# A nanobody interface with a *Microbacterium* protein-L-isoaspartate carboxylmethyltransferase

The starting design was a nanobody that set its CDR2 and CDR3 loops against the strands and adjoining loops of protein-L-isoaspartate carboxylmethyltransferase from *Microbacterium*. All structures and changes in binding described here were predicted, and none was measured.

Target sequence (possibly one domain of the protein): MPMPYRSSALLEAWLAEFTTDHALGGLVRVIPQDGTLGEDTGLIVFPLGGGTTSVYIEPVAVGDFRWRIHFEPREQEAVMSSAQVHAMAAELEMSAALCDFIEAKSAEHIAATKTA

Starting nanobody: QVQLQESGGGLVQAGGSLRLSCAASERDPSIKAMGWFRQGPGKEREFAAAIRLSNGNTYYADSVKGRFTISRDNDKNTVYLQMNSLKPDDTAVYYCAADTSVLKPAMGIDEGLAYWGQGTQVTVSS

The two are predicted to dock like this:
Amino acid sequence: MPMPYRSSALLEAWLAEFTTDHALGGLVRVIPQDGTLGEDTGLIVFPLGGGTTSVYIEPVAVGDFRWRIHFEPREQEAVMSSAQVHAMAAELEMSAALCDFIEAKSAEHIAATKTA
Amino acid sequence: QVQLQESGGGLVQAGGSLRLSCAASERDPSIKAMGWFRQGPGKEREFAAAIRLSNGNTYYADSVKGRFTISRDNDKNTVYLQMNSLKPDDTAVYYCAADTSVLKPAMGIDEGLAYWGQGTQVTVSS
């Protein structure tokens, strides 16, 4: 059974909604994924530690409302002050909050398209 | 060290098709994505397509969407680029690349990628 499509435009709208209540720092953005016609959603990029750690958020599977946060390995040792580490802790909390929000929006979106 | 070997290039008439292959010399589980970049005459190297090895998700440059399909062999460390409806503007050296990052190939970033093939020439005549 085909699952509802979550376009990059829809993800951008959800990000905009999230930022009305949360100050997103840095370069949070959507990277579209394109199989044949974007049958799944894009990657949401959330850089950590001033970009020293690359993080992206994507769905578990096509049509799944659950999302997972992926931490890519660093190429170089990261050396940070305690202040930088405190800032990164806030970024981590924000990434979890964003993931929770996108999951809720995904569940609502999937439910709405099934009744249509 | 992983080495990448491209094959399948050649001369084809406009509207034709070619299938490129890129074989990795060994399985390396740290490689998360593989893809294709291309460099046409007098142009900068540009992203064409990438595939994430863990789940098969694909990423395409706008210039090739709908005409090119990247895929992989689940039993081997080989990726393919099926190129259909070829145009003279597709003439380029096509490079296979691989990286431990999902994001660099998906973002079309060609700097700092861990492994590159030597390239294979594709020429599309009118």

Numbering is sequential along each chain, not by an antibody scheme, and residues belong to the nanobody unless marked as the target's. In CDR2, R52 formed a salt bridge with target E58 and contacted target Y56, while N57, T58, Y59 and Y60 followed the target loop carrying Q33 and D34. In CDR3, S101, V102 and L103 hydrogen-bonded to target E72, K104 paired with target E75, and L103 and M107 rested on the target's strands.

## The flanks of the interface

The first design, Y59F+S101A+G112R, altered a tyrosine lying against target Q33 and L43, a serine bonded to target E72, and a glycine with no steady contact. It scored below the starting design, which remained the reference, the best design so far and the basis for the next. No reliable pose emerged, so a cost from losing the hydroxyl groups is only a possibility.

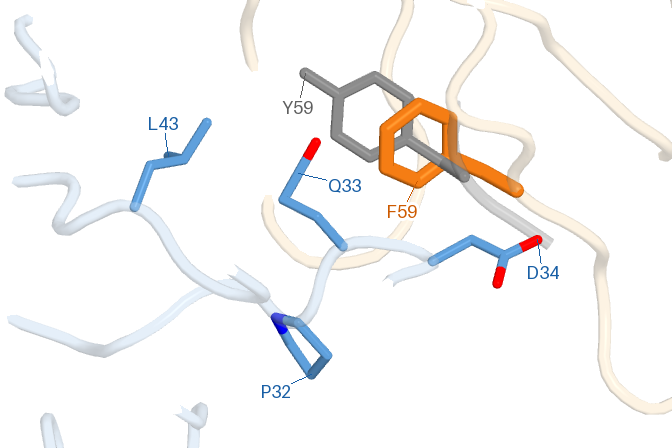
Y59F beside target P32, Q33, D34 and L43, with the old side chain gray, the new one orange and target residues blue. Dashes in these pictures mark polar contacts in a single prediction; the description keeps to bonds found in a majority of the models.

K32R exchanged a CDR1 lysine that had no lasting contact with the target. Predicted affinity was far lower, and the variant could not be placed with confidence. The charge was conserved, and the contacts offer no explanation.

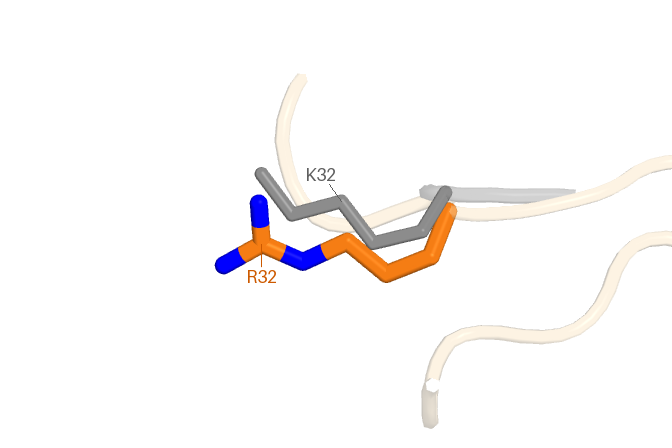
K32R laid onto the earlier design's pose, with no target residue near enough to draw.

In A106L+M107E+L113N, the original alanine grazed target I31 and L43, the methionine leaned on target I31, and the leucine had no steady partner. The design scored far below the reference, and its pose was uncertain. A carboxylate beside nonpolar target I31 may have been costly, although the other substitutions could also have contributed.

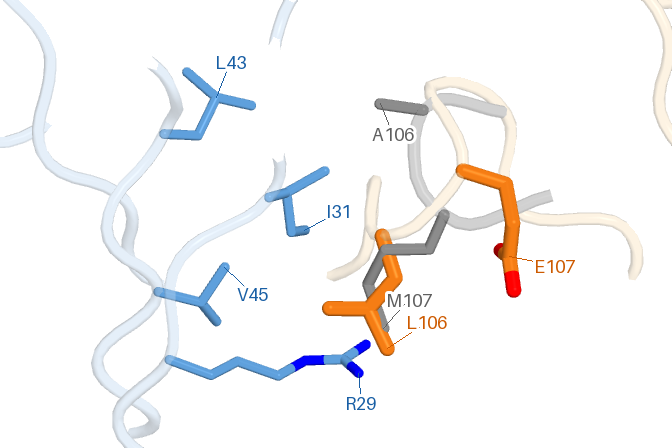
A106L and M107E laid onto the earlier design's pose, near target R29, I31, L43 and V45.

## The target loops around Q33 and E72

N57Y replaced a CDR2 asparagine that lay against target Q33 and hydrogen-bonded to it. Predicted affinity was higher, and this design became the reference. The tyrosine spread across target Q33, G35 and T36, while Y60 lost its contact with target D34. Glycine leaves a loop's backbone accessible, and covering that surface with a broad ring probably outweighed the lost hydrogen bond.

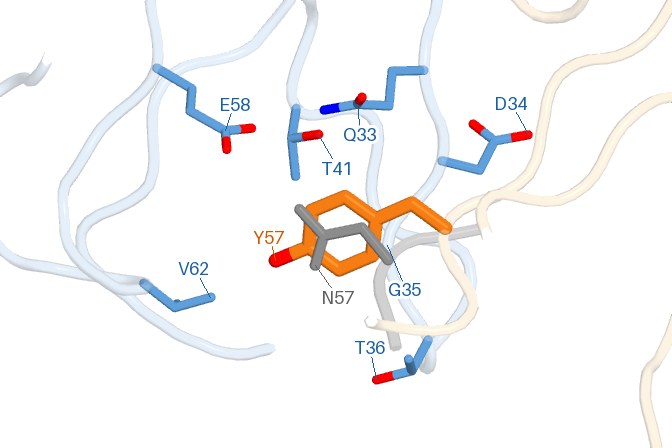
N57Y beside the target loop from Q33 to T36.

R52Y+L103Y+M107Y changed both binding loops. R52 had engaged target Y56 and E58, L103 had nestled among target V45, S54, V55, Y56 and E72, and M107 had touched target I31. The result scored far below the reference, without a dependable pose. Tyrosine could not preserve the salt bridge, and rigid rings may have fitted poorly against the strands.

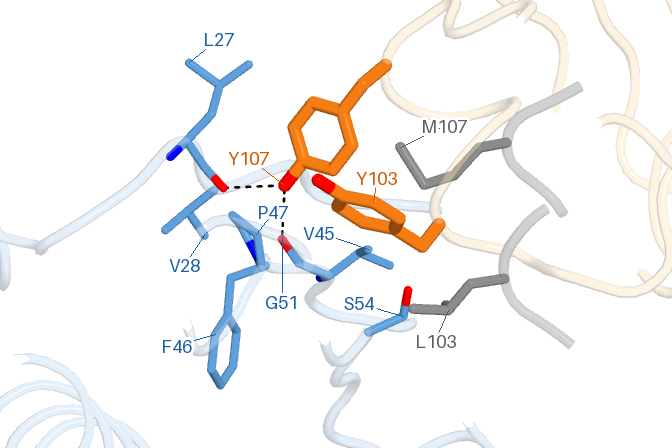
L103Y and M107Y with target residues including V45, F46, P47 and S54.

Within CDR3, T100K+S101I+P105L replaced the serine bonded to target E72, along with a threonine and a proline that lacked steady contacts. This design scored above the reference and succeeded it, carrying N57Y forward. K100 now lay against target P73 and I101 against target E72, whereas L105 found no partner. L103 lost contact with target S54, and D99 no longer sat near the like charge of target E75. Added packing and reduced repulsion plausibly helped, but no substitution can be credited alone.

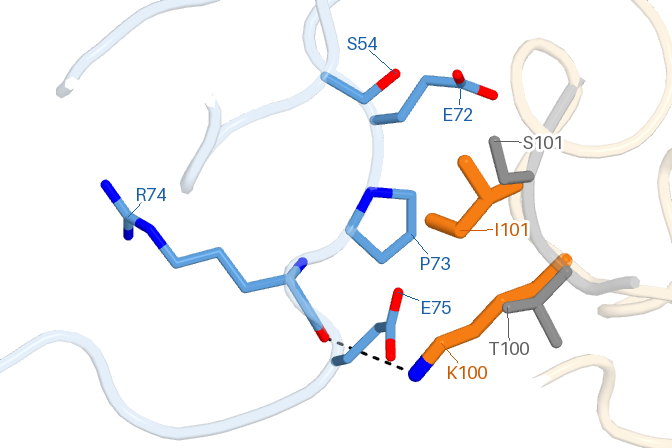
S101I and T100K near target S54, E72, P73, R74 and E75.

## The CDR2 edge and the face of the target strands

T58S+Y59A+L103M came next. T58 had paired backbone to backbone with target D34, Y59 had both packed against and hydrogen-bonded to target Q33, and the L103 side chain had covered target V45 and Y56. Predicted affinity was lower. S58 kept the backbone bond, but A59 only brushed target P32 and Q33, and Y57 traded target Q33 for T41. M103 reached target V45, P47 and S54 while leaving target Y56. Poorer coverage of target Q33 and Y56 may explain the decline.

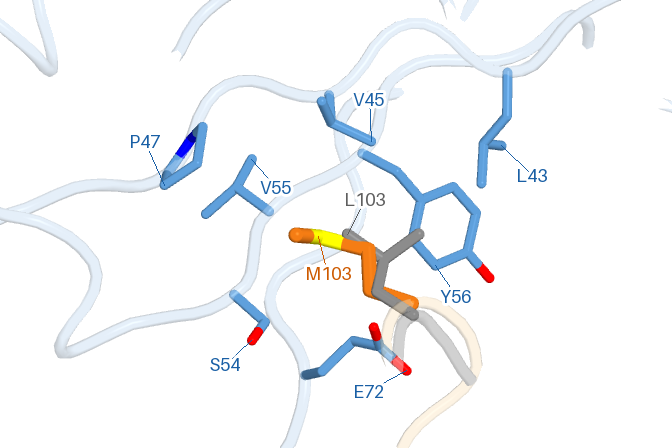
L103M among target V45, P47, S54, Y56 and E72.

The same CDR2 partners of target D34 and Q33 changed in T58K+Y59D+V102F, together with a valine whose backbone bonded to target E72. The design fell far below the reference. Hydrogen bonds persisted at each position, and F102 gained contact with target L43 and Y56, but D59 lacked the tyrosine's packing. That loss, a new negative charge near target D34, or excess bulk at 102 could have been responsible.

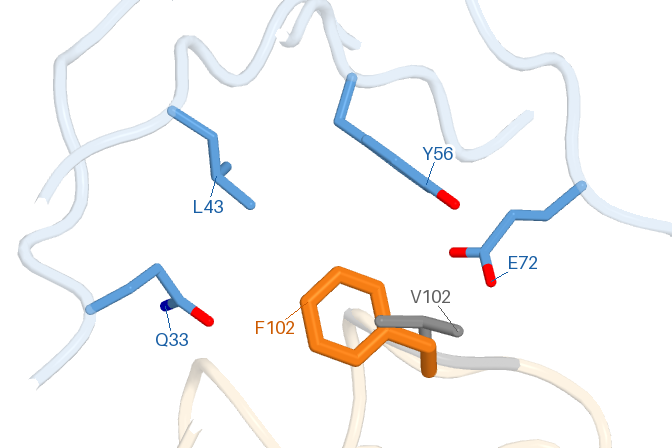
V102F with target Q33, L43, Y56 and E72.

Y57D+Y59Q+L103I exchanged the ring covering target Q33, G35 and T36, the ring bonded to target Q33, and the leucine on target V45 and Y56. It scored below the reference. D57 made only glancing contacts, although Q59 kept the hydrogen bond and I103 added packing with target S54 and E72. T58 and Y60 also gained backbone bonds to target G35 and D34, respectively. These gains apparently did not make up for the missing aromatic surface.

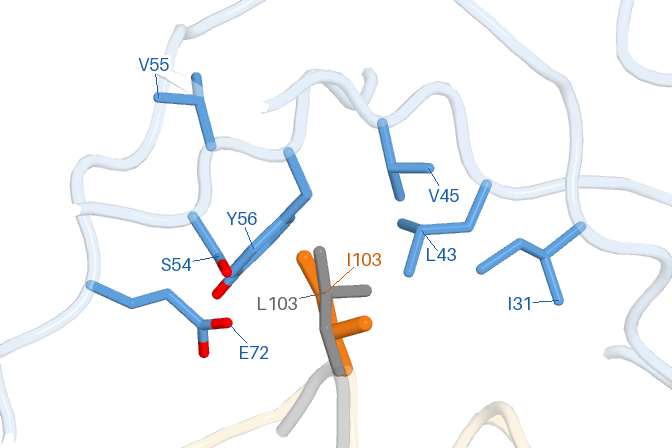
L103I surrounded by target V45, S54, V55, Y56 and E72.

Y57E+T58D+Y59Q was confined to the CDR2 stretch that ran along target Q33 to T36. Predicted affinity was much lower. E57 scarcely reached the target, while Q59 still engaged target Q33. D58 kept its backbone bond and added contacts with target G35, and K65 met target D34. Besides removing the rings, this design brought acidic side chains toward an already acidic site, which probably added to the penalty.

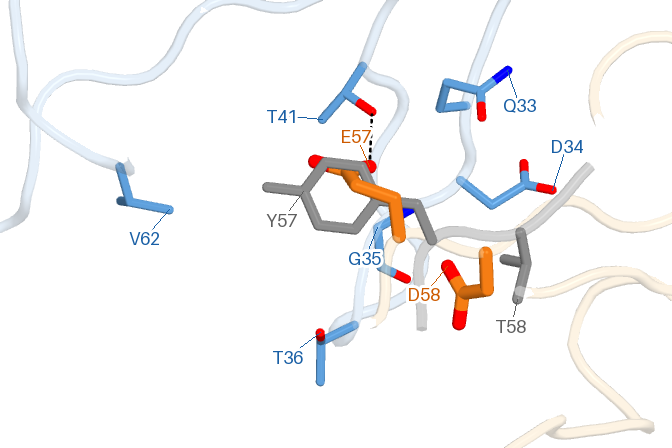
Y57E and T58D near target Q33, D34, G35, T36 and T41.

Before the substitutions Y59R+K100Y+M107Q, Y59 held target Q33, K100 rested on target P73, and M107 lightly touched target R29 and I31. The variant scored below the reference. R59 shifted to target P32, Y57 also let go of target Q33, and Y100 only skimmed target E72 and P73. Q107 bonded to target R29 and lay against target I31, and CDR2 gained backbone bonds, but these seemingly counted for less than the contacts surrendered.

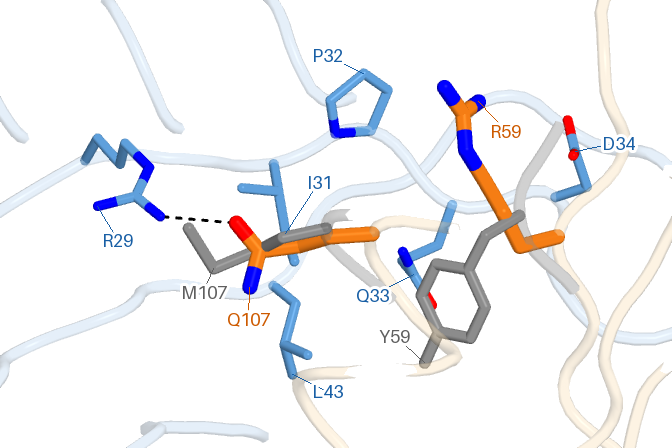
Y59R and M107Q with target R29, I31, P32 and Q33.

Y57V+Y59A+M107F replaced the tyrosines on the target's Q33 loop and the methionine at the edge of target R29 and I31. Its predicted affinity was far lower. F107 settled against those strand residues, but V57 and A59 hardly met the loop. The short side chains most likely left uncovered the surface that the tyrosines had occupied.

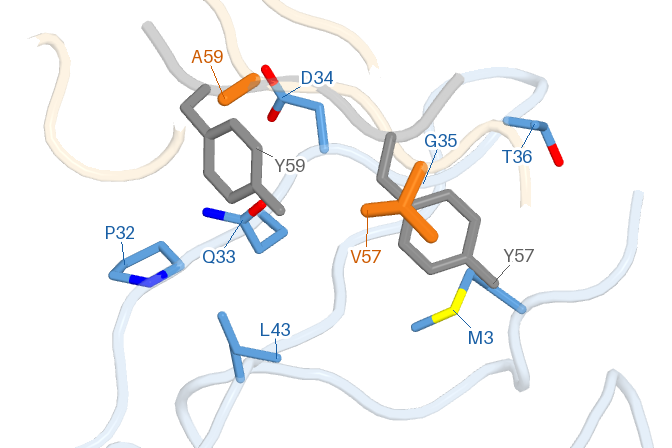
Y57V and Y59A along the target loop from P32 to T36.

In N55S+Y57I+T58D, the outgoing asparagine grazed target T36, the tyrosine covered target Q33, G35 and T36, and the threonine paired with the backbone of target D34. The design scored far below the reference. CDR2 sat differently, with I57 against target E58, S55 loosely near target E58 to V62, and no backbone bond from D58. Despite new packing by Y60, K65 and L103, the loop appeared to have lost its alignment with the target.

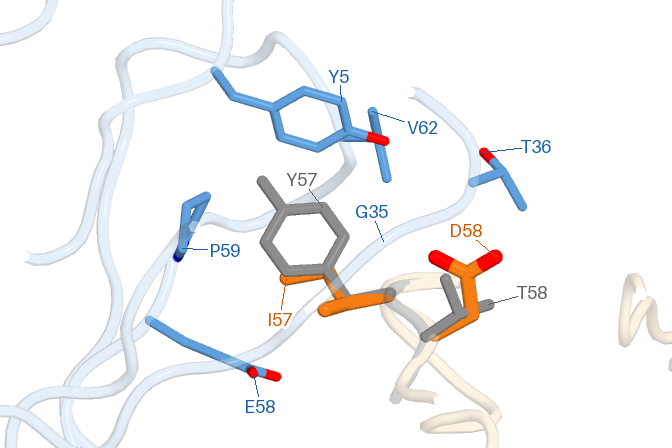
Y57I and T58D near target G35, T36, E58 and V62, with the old binder laid onto the new pose.

## The surface around target Y56

Y59W+I101V+V102R altered the tyrosine on target Q33, the isoleucine against target E72, and the valine whose backbone bonded to that glutamate. Predicted affinity was much lower. W59 touched target Q33 without a hydrogen bond, and V101 contacted target E72 and P73 as K100 lost the latter. R102 lay on target Y56 and formed a salt bridge with target E58. Since that glutamate was already the partner of R52, another arginine may have added little while crowding positive charges together.

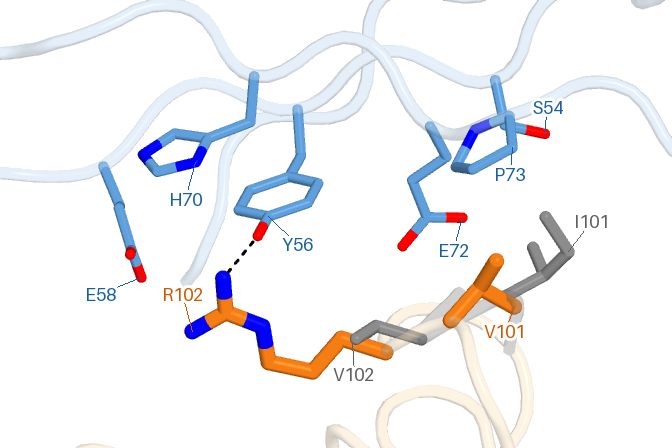
V102R and I101V with target Y56, E58, E72 and P73.

D28N+V102I+L113I changed the same valine at target E72, plus an aspartate and a leucine without steady target contacts. It scored above the reference and took its place. I102 retained the backbone bond and reached target Y56, while N28 and I113 still had no regular partners. A modest nonpolar extension may have suited this space better than phenylalanine or arginine, although its effect was not separated from those of the accompanying substitutions.

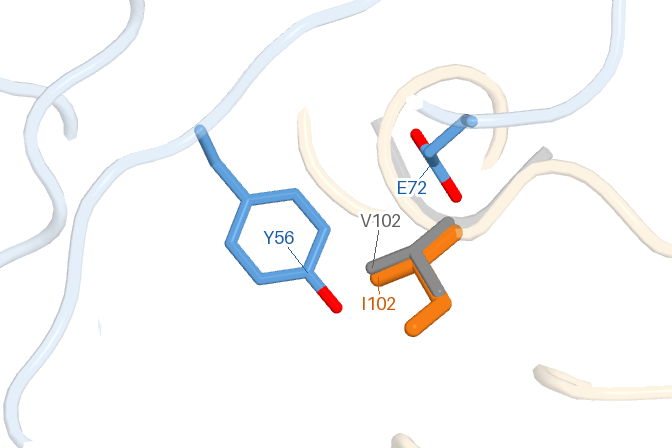
V102I beside target Y56 and E72.

R52H+Y57H+L103I was built on that reference, in which R52 bonded to target Q33 and E58, Y57 covered target Q33 and G35, and L103 lay on target V45 and Y56. Predicted affinity was far lower, and the reference stood. H52 merely brushed target Y56, H57 hydrogen-bonded to target Q33 without the tyrosine's packing, and N55 lost its backbone bond to target T36. I103 touched more of the strands, so the damage more plausibly arose in CDR2, including the loss of its salt bridge.

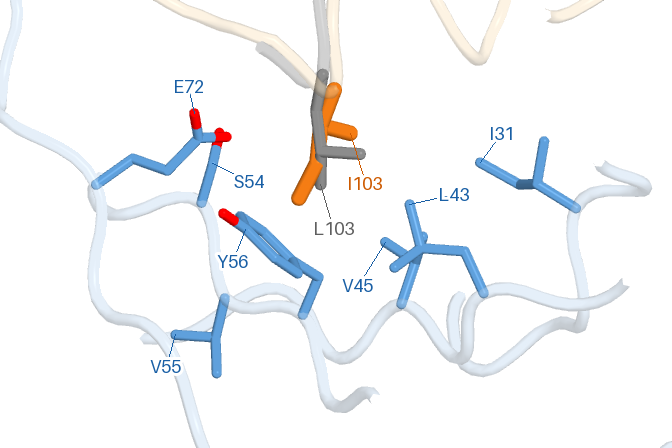
L103I with target L43, V45, S54, V55, Y56 and E72.

## The interface as a whole

The best design combined D28N+N57Y+T100K+S101I+V102I+P105L+L113I. Its predicted affinity was far higher than that of the starting nanobody, and its interface was modelled with confidence.

Final nanobody: QVQLQESGGGLVQAGGSLRLSCAASERNPSIKAMGWFRQGPGKEREFAAAIRLSNGYTYYADSVKGRFTISRDNDKNTVYLQMNSLKPDDTAVYYCAADKIILKLAMGIDEGIAYWGQGTQVTVSS

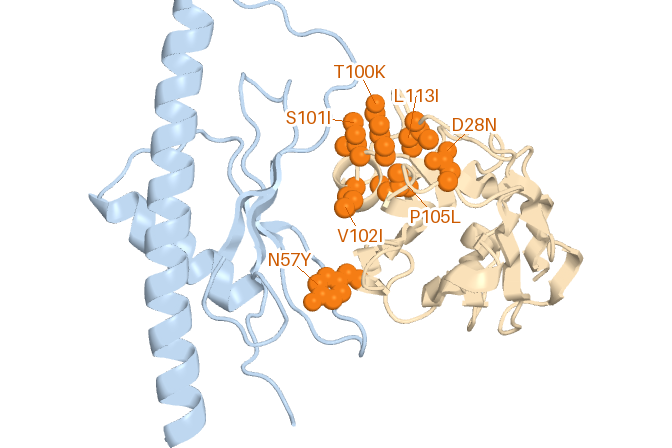
The final complex, with the target pale blue, the binder pale orange and side chains that differ from the start shown as orange spheres.

Along the target's Q33 loop, the predictions favored tyrosine at binder positions 57 and 59, flanking a backbone bond from T58 to target D34, with R52 paired to target E58. The evidence was clearest for Y57, which was introduced alone. Every replacement of R52, T58 or Y59 occurred in a lower-scoring design, but always alongside other substitutions.

In CDR3, the predictions favored aliphatic side chains of moderate size: I101 against target E72 and E75, I102 and L103 on target Y56 with their backbones bonded to target E72, and M107 on target I31 and V45. Lysines complemented these, with K100 against target P73 and K104 paired to target E75.

The predictions argued against small or acidic replacements for the CDR2 tyrosines, loss of the R52 salt bridge, and much bulkier side chains at 102 or 103. They also favored retaining K32, despite its lack of a steady contact. Extra hydrogen bonds or packing elsewhere did not rescue any design that gave up either CDR2 tyrosine.